# Side-chain replacements in a minibinder against a bacterial CheW-like domain

The target was a bacterial CheW-like domain-containing protein: MAETKFVIFKIDSERYGLPINRVERILENQNPTRIPRTPKLVMGVFELRGETLAAVDLRARLDFEPDSAPGNYIVINGSFGRAALRVDGVDGIESFADAEIDESPAMLKSSDDAFFNAIGRKNDRLTVLLDADYLLPEAVAKSVQKVSKVAA

The starting design was an 89-residue minibinder: SEEEELNEDADSDNAWLALFEAAMDIIDDELDERGLDVYRRTYEVSGDNELTADVELPNGDTVTFVVTLREYDPETGTVTVDWEVTYER

Predicted complex (target, then binder):
Amino acid sequence: MAETKFVIFKIDSERYGLPINRVERILENQNPTRIPRTPKLVMGVFELRGETLAAVDLRARLDFEPDSAPGNYIVINGSFGRAALRVDGVDGIESFADAEIDESPAMLKSSDDAFFNAIGRKNDRLTVLLDADYLLPEAVAKSVQKVSKVAA
Amino acid sequence: SEEEELNEDADSDNAWLALFEAAMDIIDDELDERGLDVYRRTYEVSGDNELTADVELPNGDTVTFVVTLREYDPETGTVTVDWEVTYER
């Protein structure tokens, strides 16, 4: 099988990957406009090419301490539409062969917070490979869907 | 081997990222020049130094970009690319 490319990013010193076919853009840091009565993970919204886009706090999603340092946004697509994930930084794009990916059976059967599919194992480093469709909790995904509607 | 010890993998990862970022800019500029909105874009690796981007428009039409890396300057992080675009109706 062909190798899959992943966009590699960091939160603190931890490595994460998203499949390249789920990533639409990488953006420099910017300050979203806060929207009242949205889930805590929704930091606000900003505009990208005339479309309103929800900014989602991936540090908080993954239970990391808050950090206001500059970072990047990774714009992903999924069943929820599109969302901009705030991350600490983007490190590159890496390939993982099937033999380098360790899928977790528990993740395949989990219901509530199953947000990663696998661990990529390469060069004595581990990378948590995330599932874009399950990364956002249901309430957040619904909020993102509402925000992603834009009058053309 | 020696390439891995000299951060060769890191240079390749950075070159791919730079190619991806160049592709984003090229696509935005081309579609902006034509006044076209994007419904969705999907990237795939289509060669050793090449990305293909399928851009779906709101009307369902597809615009395909093929972006090929020619040079990468690790000191500045800049790339030189060739690219082609195909408009399908």

The binder met the target with its first helix and first strand. Along the helix, binder D13, W16, L17 and F20 covered a largely nonpolar patch formed by target I20, V23, I26, V90, G92 and I93, with K5 and E94 alongside. Further on, binder M24, D28 and D32 faced the region around target R25 and R49. Strand residues 41, 42, 43 and 45 lay against target E24, N21, I20 and K5.

All structures and outcomes here were computed from predicted complexes, and none was measured. Each mutant was compared with its parent, the best design up to that point.

## 1. L17P/V45K

L17P/V45K ranked about level with the parent, which was kept. The binder adopted a different pose, in which P17 lacked the leucine's contacts with target V90 and G92. Binder residue 45 left target K5, resting on R25 and forming a backbone hydrogen bond with R49. The tie therefore says little about whether the original pose tolerates either replacement.

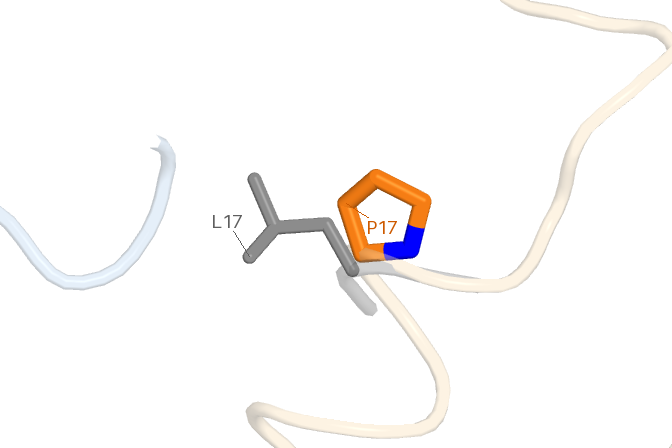
L17P with the old binder laid onto the new pose, the old side chain gray and the new orange; target residues, blue in close-ups, are too distant to be drawn. In every panel, a dashed line is a polar contact in that particular model; the text goes by what most predictions agree on, which may be fewer bonds.

## 2. E21D/D28W

E21D/D28W was predicted to be very harmful, and no reliable pose emerged. Binder E21 had only grazed target I26, whereas D28 had formed a salt bridge with target R25 and a backbone hydrogen bond with R49. A bulky, neutral tryptophan between these arginines is the likelier cause, although neither replacement was tested alone.

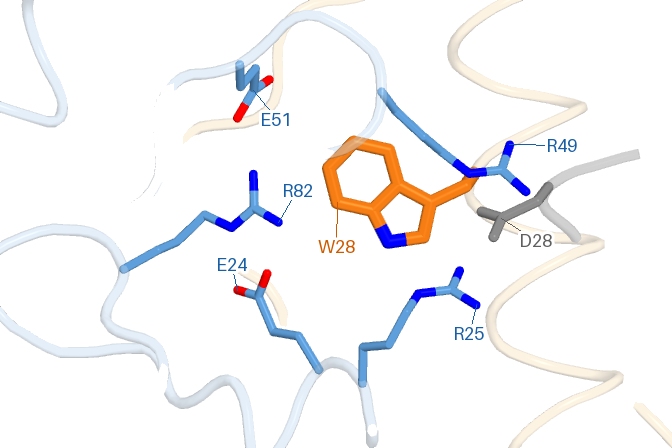
D28W with target E24, R25, R49, E51 and R82.

## 3. L17K

L17K was a far poorer predicted binder. The leucine had rested on target V90 and G92, while the lysine only brushed I26, N72 and V90. As the pose shifted, binder F20 lost target I93, and a new salt bridge from binder D25 to target R25 evidently did not compensate. A charged side chain probably suits this nonpolar patch badly.

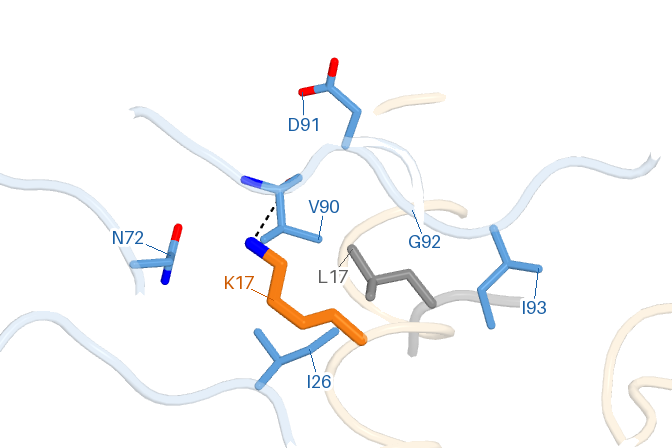
L17K with target I26, N72, V90, D91, G92 and I93.

## 4. L17Q/V45I

Predicted affinity was much lower for L17Q/V45I, which could not be placed on the target with confidence. Glutamine put a polar amide where leucine had covered target V90 and G92, while isoleucine only slightly enlarged the side chain beside target K5. Given the L17K result, position 17 is the stronger suspect.

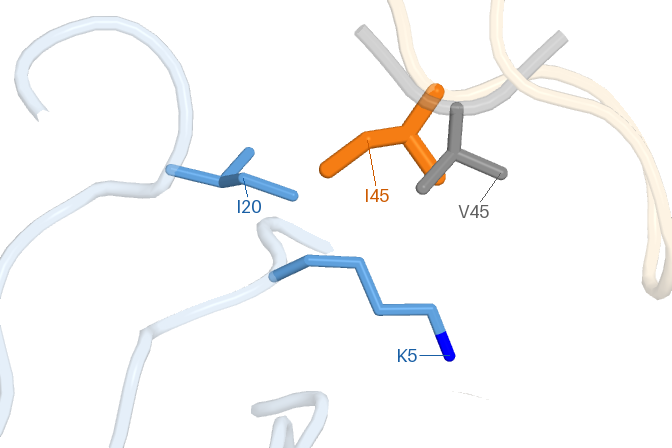
V45I laid onto the parent's pose, with target K5 and I20.

## 5. Y43F

Y43F was computed to be favorable and became the parent. The tyrosine had contacted target I20 and E24, and the phenylalanine kept only E24, so the contacts do not explain the gain. Possibly the hydroxyl, which had no hydrogen bond to the target, was costly to bury.

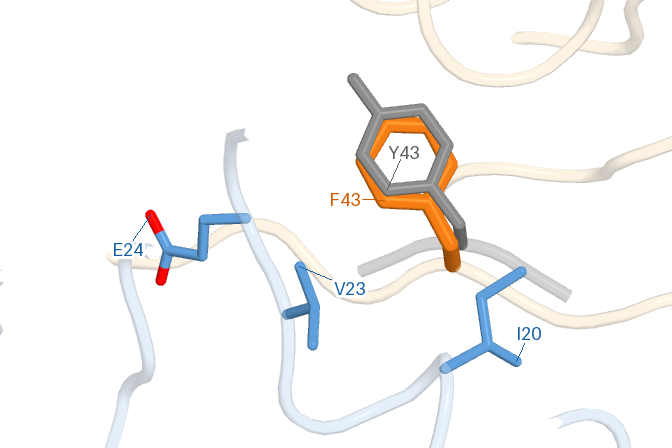
Y43F with target I20, V23 and E24.

## 6. D13Y

D13Y ranked far below the parent and yielded no dependable complex. Binder D13 had lain against target I93 and E94, sharing a backbone-to-backbone hydrogen bond with I93. Tyrosine removed a like charge near E94, but its ring may be too large for the close approach that this bond requires.

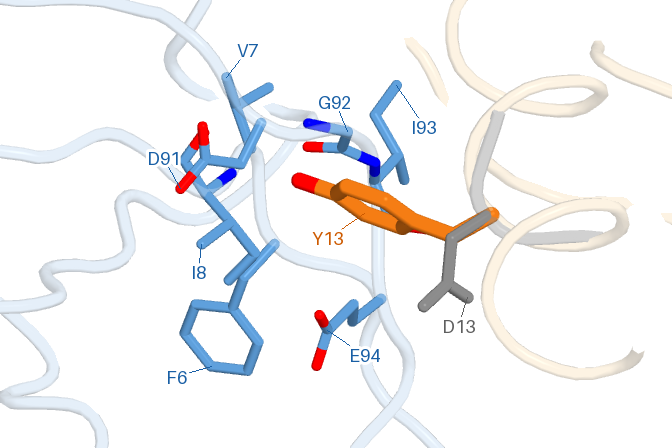
D13Y laid onto the parent's pose, with target F6, V7, I8, D91, G92, I93 and E94.

## 7. F20V/V45D

F20V/V45D was computed to be strongly unfavorable, leaving the binding mode unresolved. Binder F20 had spanned target I20, V23, R25, I26 and I93, an area that valine is probably too small to fill. Aspartate might have complemented target K5, but it is also a poor strand former and may have shared in the loss.

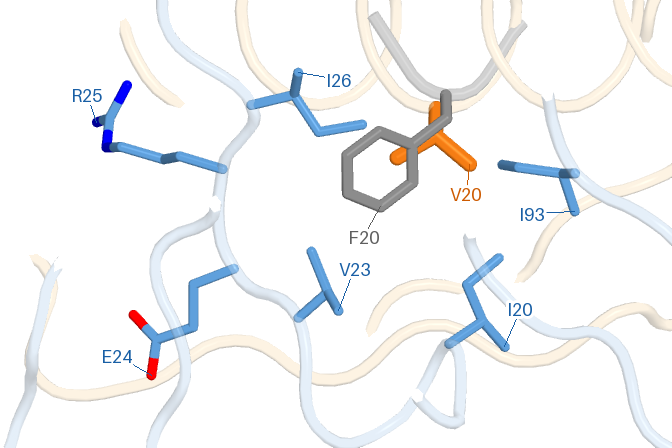
F20V laid onto the parent's pose, with target I20, V23, E24, R25, I26 and I93.

## 8. D13H/D32E

For D13H/D32E, predicted affinity was far lower, and the placement of the binder was uncertain. Glutamate preserved the charge with which binder D32 had paired with target R49. Histidine, like tyrosine before it, brought a ring next to the backbone bond with target I93, making it the more plausible cause.

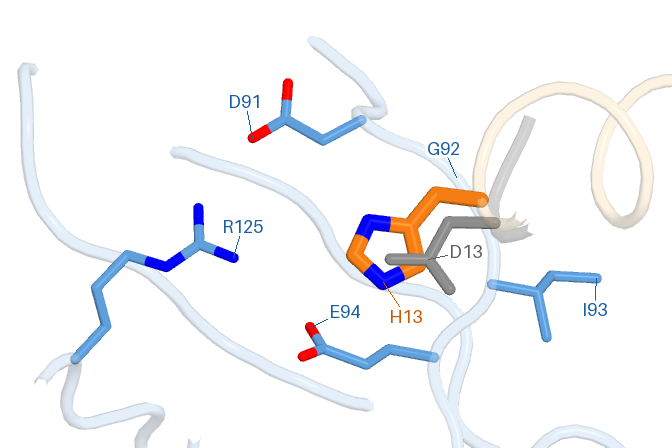
D13H with target D91, G92, I93, E94 and R125.

## 9. D28Q/V45Y

D28Q/V45Y ranked much lower. The binder settled in another pose, where neither new residue made lasting contact with the target. Gone were the salt bridges from binder D28 to target R25 and R49, and the contact of V45 with target K5. Together with the D28W mutant, this suggests that the arginines favor an acid at position 28, though both tests included a second replacement.

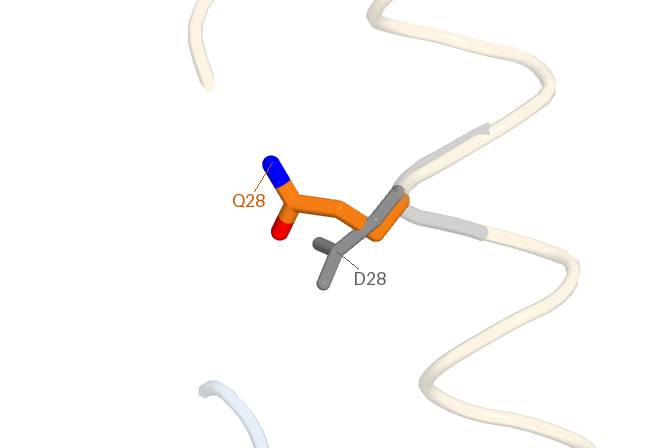
D28Q with the old binder laid onto the new pose, where no target residue is near enough to be drawn.

## 10. M24Q/R41I

M24Q/R41I was predicted to be helpful, and both replacements were carried forward with Y43F. Binder Q24 kept the methionine's contact with target R25 and added a hydrogen bond to the backbone of I26. Binder I41 retained the arginine's packing and backbone hydrogen bond with target E24, though not its bond with N77, and removed a positive charge near R25. The new hydrogen bond, the relief of repulsion, or both could account for the gain.

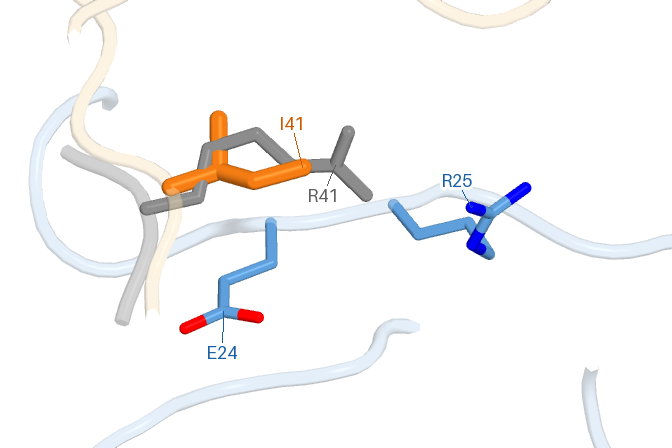
R41I with target E24 and R25.

## 11. L17I

Predicted affinity fell sharply with L17I. The isoleucine still touched target G92 and I93 but exchanged V90 for I26, and binder D13 lost its backbone hydrogen bond with target I93. Branching nearer the backbone may have disturbed the seating of the helix, which implies that shape matters here as well as hydrophobicity.

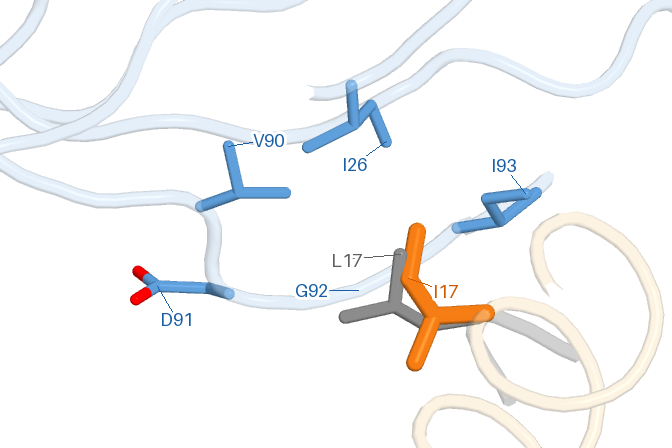
L17I with target I26, V90, D91, G92 and I93.

## 12. I41Y/L51A

I41Y/L51A was a much poorer predicted binder. Binder Y41 stayed against target E24 and gained a hydrogen bond to R25, but lost the backbone bond with E24. Binder A51, in the second strand, lacked the leucine's marginal contact with target I20. Backbone bonds from binder D28 to target R49 and binder Y39 to target R82 also vanished, as did the contact of binder T42 with target N21. Either replacement could have loosened the fit.

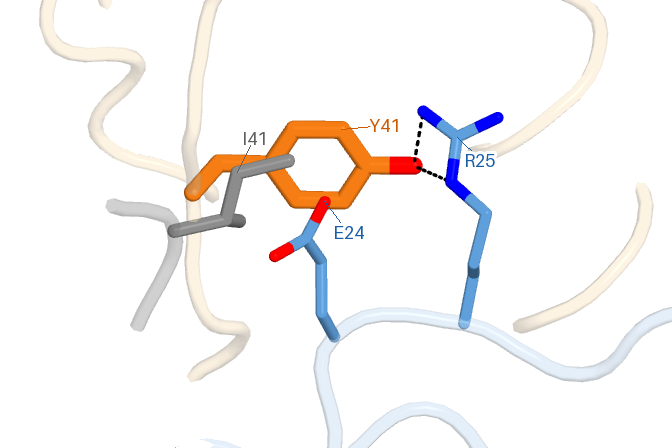
I41Y with target E24 and R25.

## 13. D13N/E21L

D13N/E21L ranked higher and became the new parent. Binder N13 preserved the backbone bond with target I93 and the contacts with I93 and E94, without placing a negative charge beside E94. Binder L21 rested against target I26, which the glutamate had hardly reached, and binder R40 gained contact with target N77. Both replacements suit their surroundings, but their contributions were not separated.

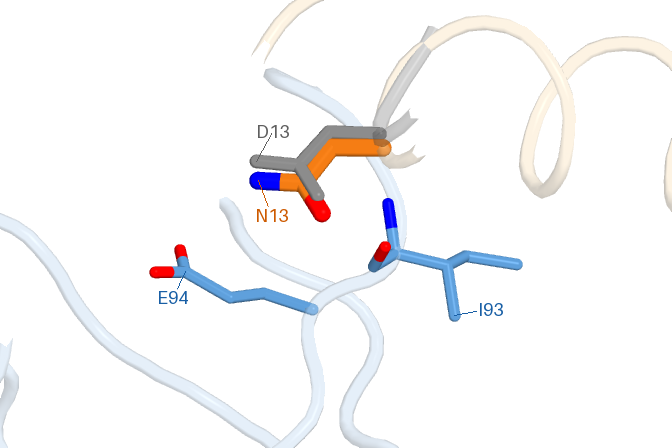
D13N with target I93 and E94.

## 14. F20Y/Q24R

F20Y/Q24R was predicted to be severely harmful, with no trustworthy pose. Tyrosine added a hydroxyl to the ring that had covered target I20, V23, I26 and I93. Arginine displaced the amide bonded to the backbone of target I26 and set a positive charge beside R25. Either a buried polar group or charge repulsion could explain the result.

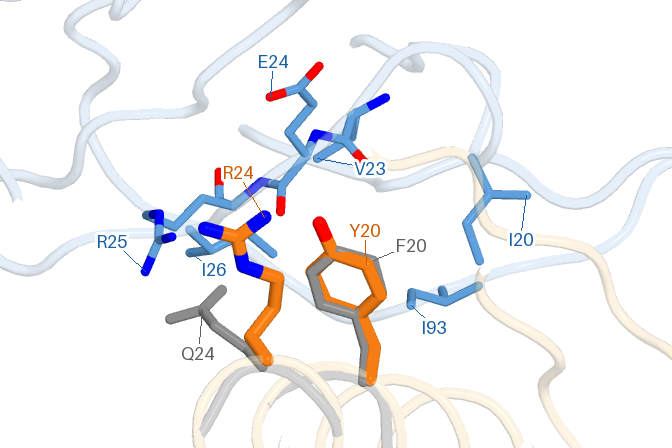
F20Y/Q24R laid onto the parent's pose, with target I20, V23, E24, R25, I26 and I93.

## 15. D32I/F43I

D32I/F43I was predicted to be roughly harmless but offered no gain, so the parent stayed. Binder I32 traded the salt bridge with target R49 for simple packing against it. Binder I43 lightly touched target I20, N21, V23 and E24, where the phenylalanine had leaned on E24. Unless opposing effects cancelled, neither that salt bridge nor the ring was essential.

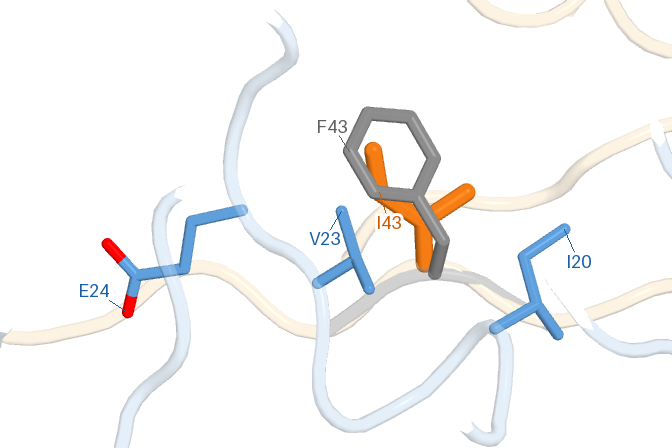
F43I with target I20, V23 and E24.

## The best design and what the target favors

The best design carried D13N/E21L/M24Q/R41I/Y43F: SEEEELNEDADSNNAWLALFLAAQDIIDDELDERGLDVYRITFEVSGDNELTADVELPNGDTVTFVVTLREYDPETGTVTVDWEVTYER

It ranked far above the starting design, and its interface was predicted with confidence.

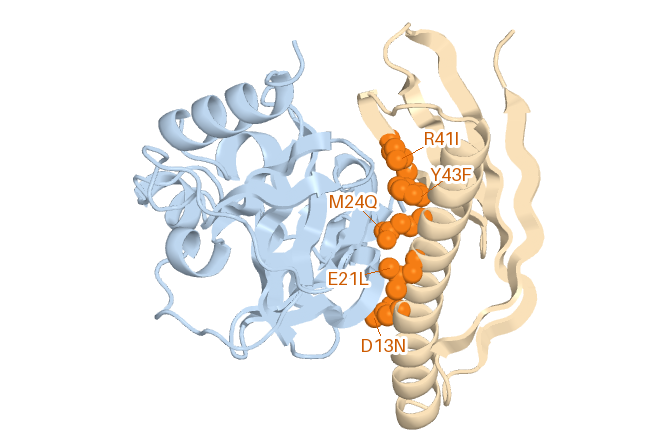
The final complex, with the target pale blue, the binder pale orange and the side chains that differ from the start as orange spheres.

The predictions favored a closely fitted nonpolar helix face, with binder W16, L17 and F20 over the patch around target I93 and L21 against target I26. In this pose, even isoleucine was a poor substitute for L17, and both mutants that altered F20 ranked far lower. At binder position 13, they favored a compact side chain that allows the backbone bond with target I93, with neutral asparagine in the best design.

Around target R25 and R49, the preferred binder residues were an aspartate at 28, a glutamine at 24 bonding to the backbone of target I26, and an isoleucine at 41 against target E24. Phenylalanine was favored over tyrosine at binder position 43, while position 32 appeared permissive. Because most replacements came in pairs, only the preferences at 17 and 43 and the rejection of tyrosine at 13 were isolated. With that caution, the predictions argue against rings at binder position 13, polar groups on the nonpolar patch, loss of the acid at 28, and positive charge beside target R25.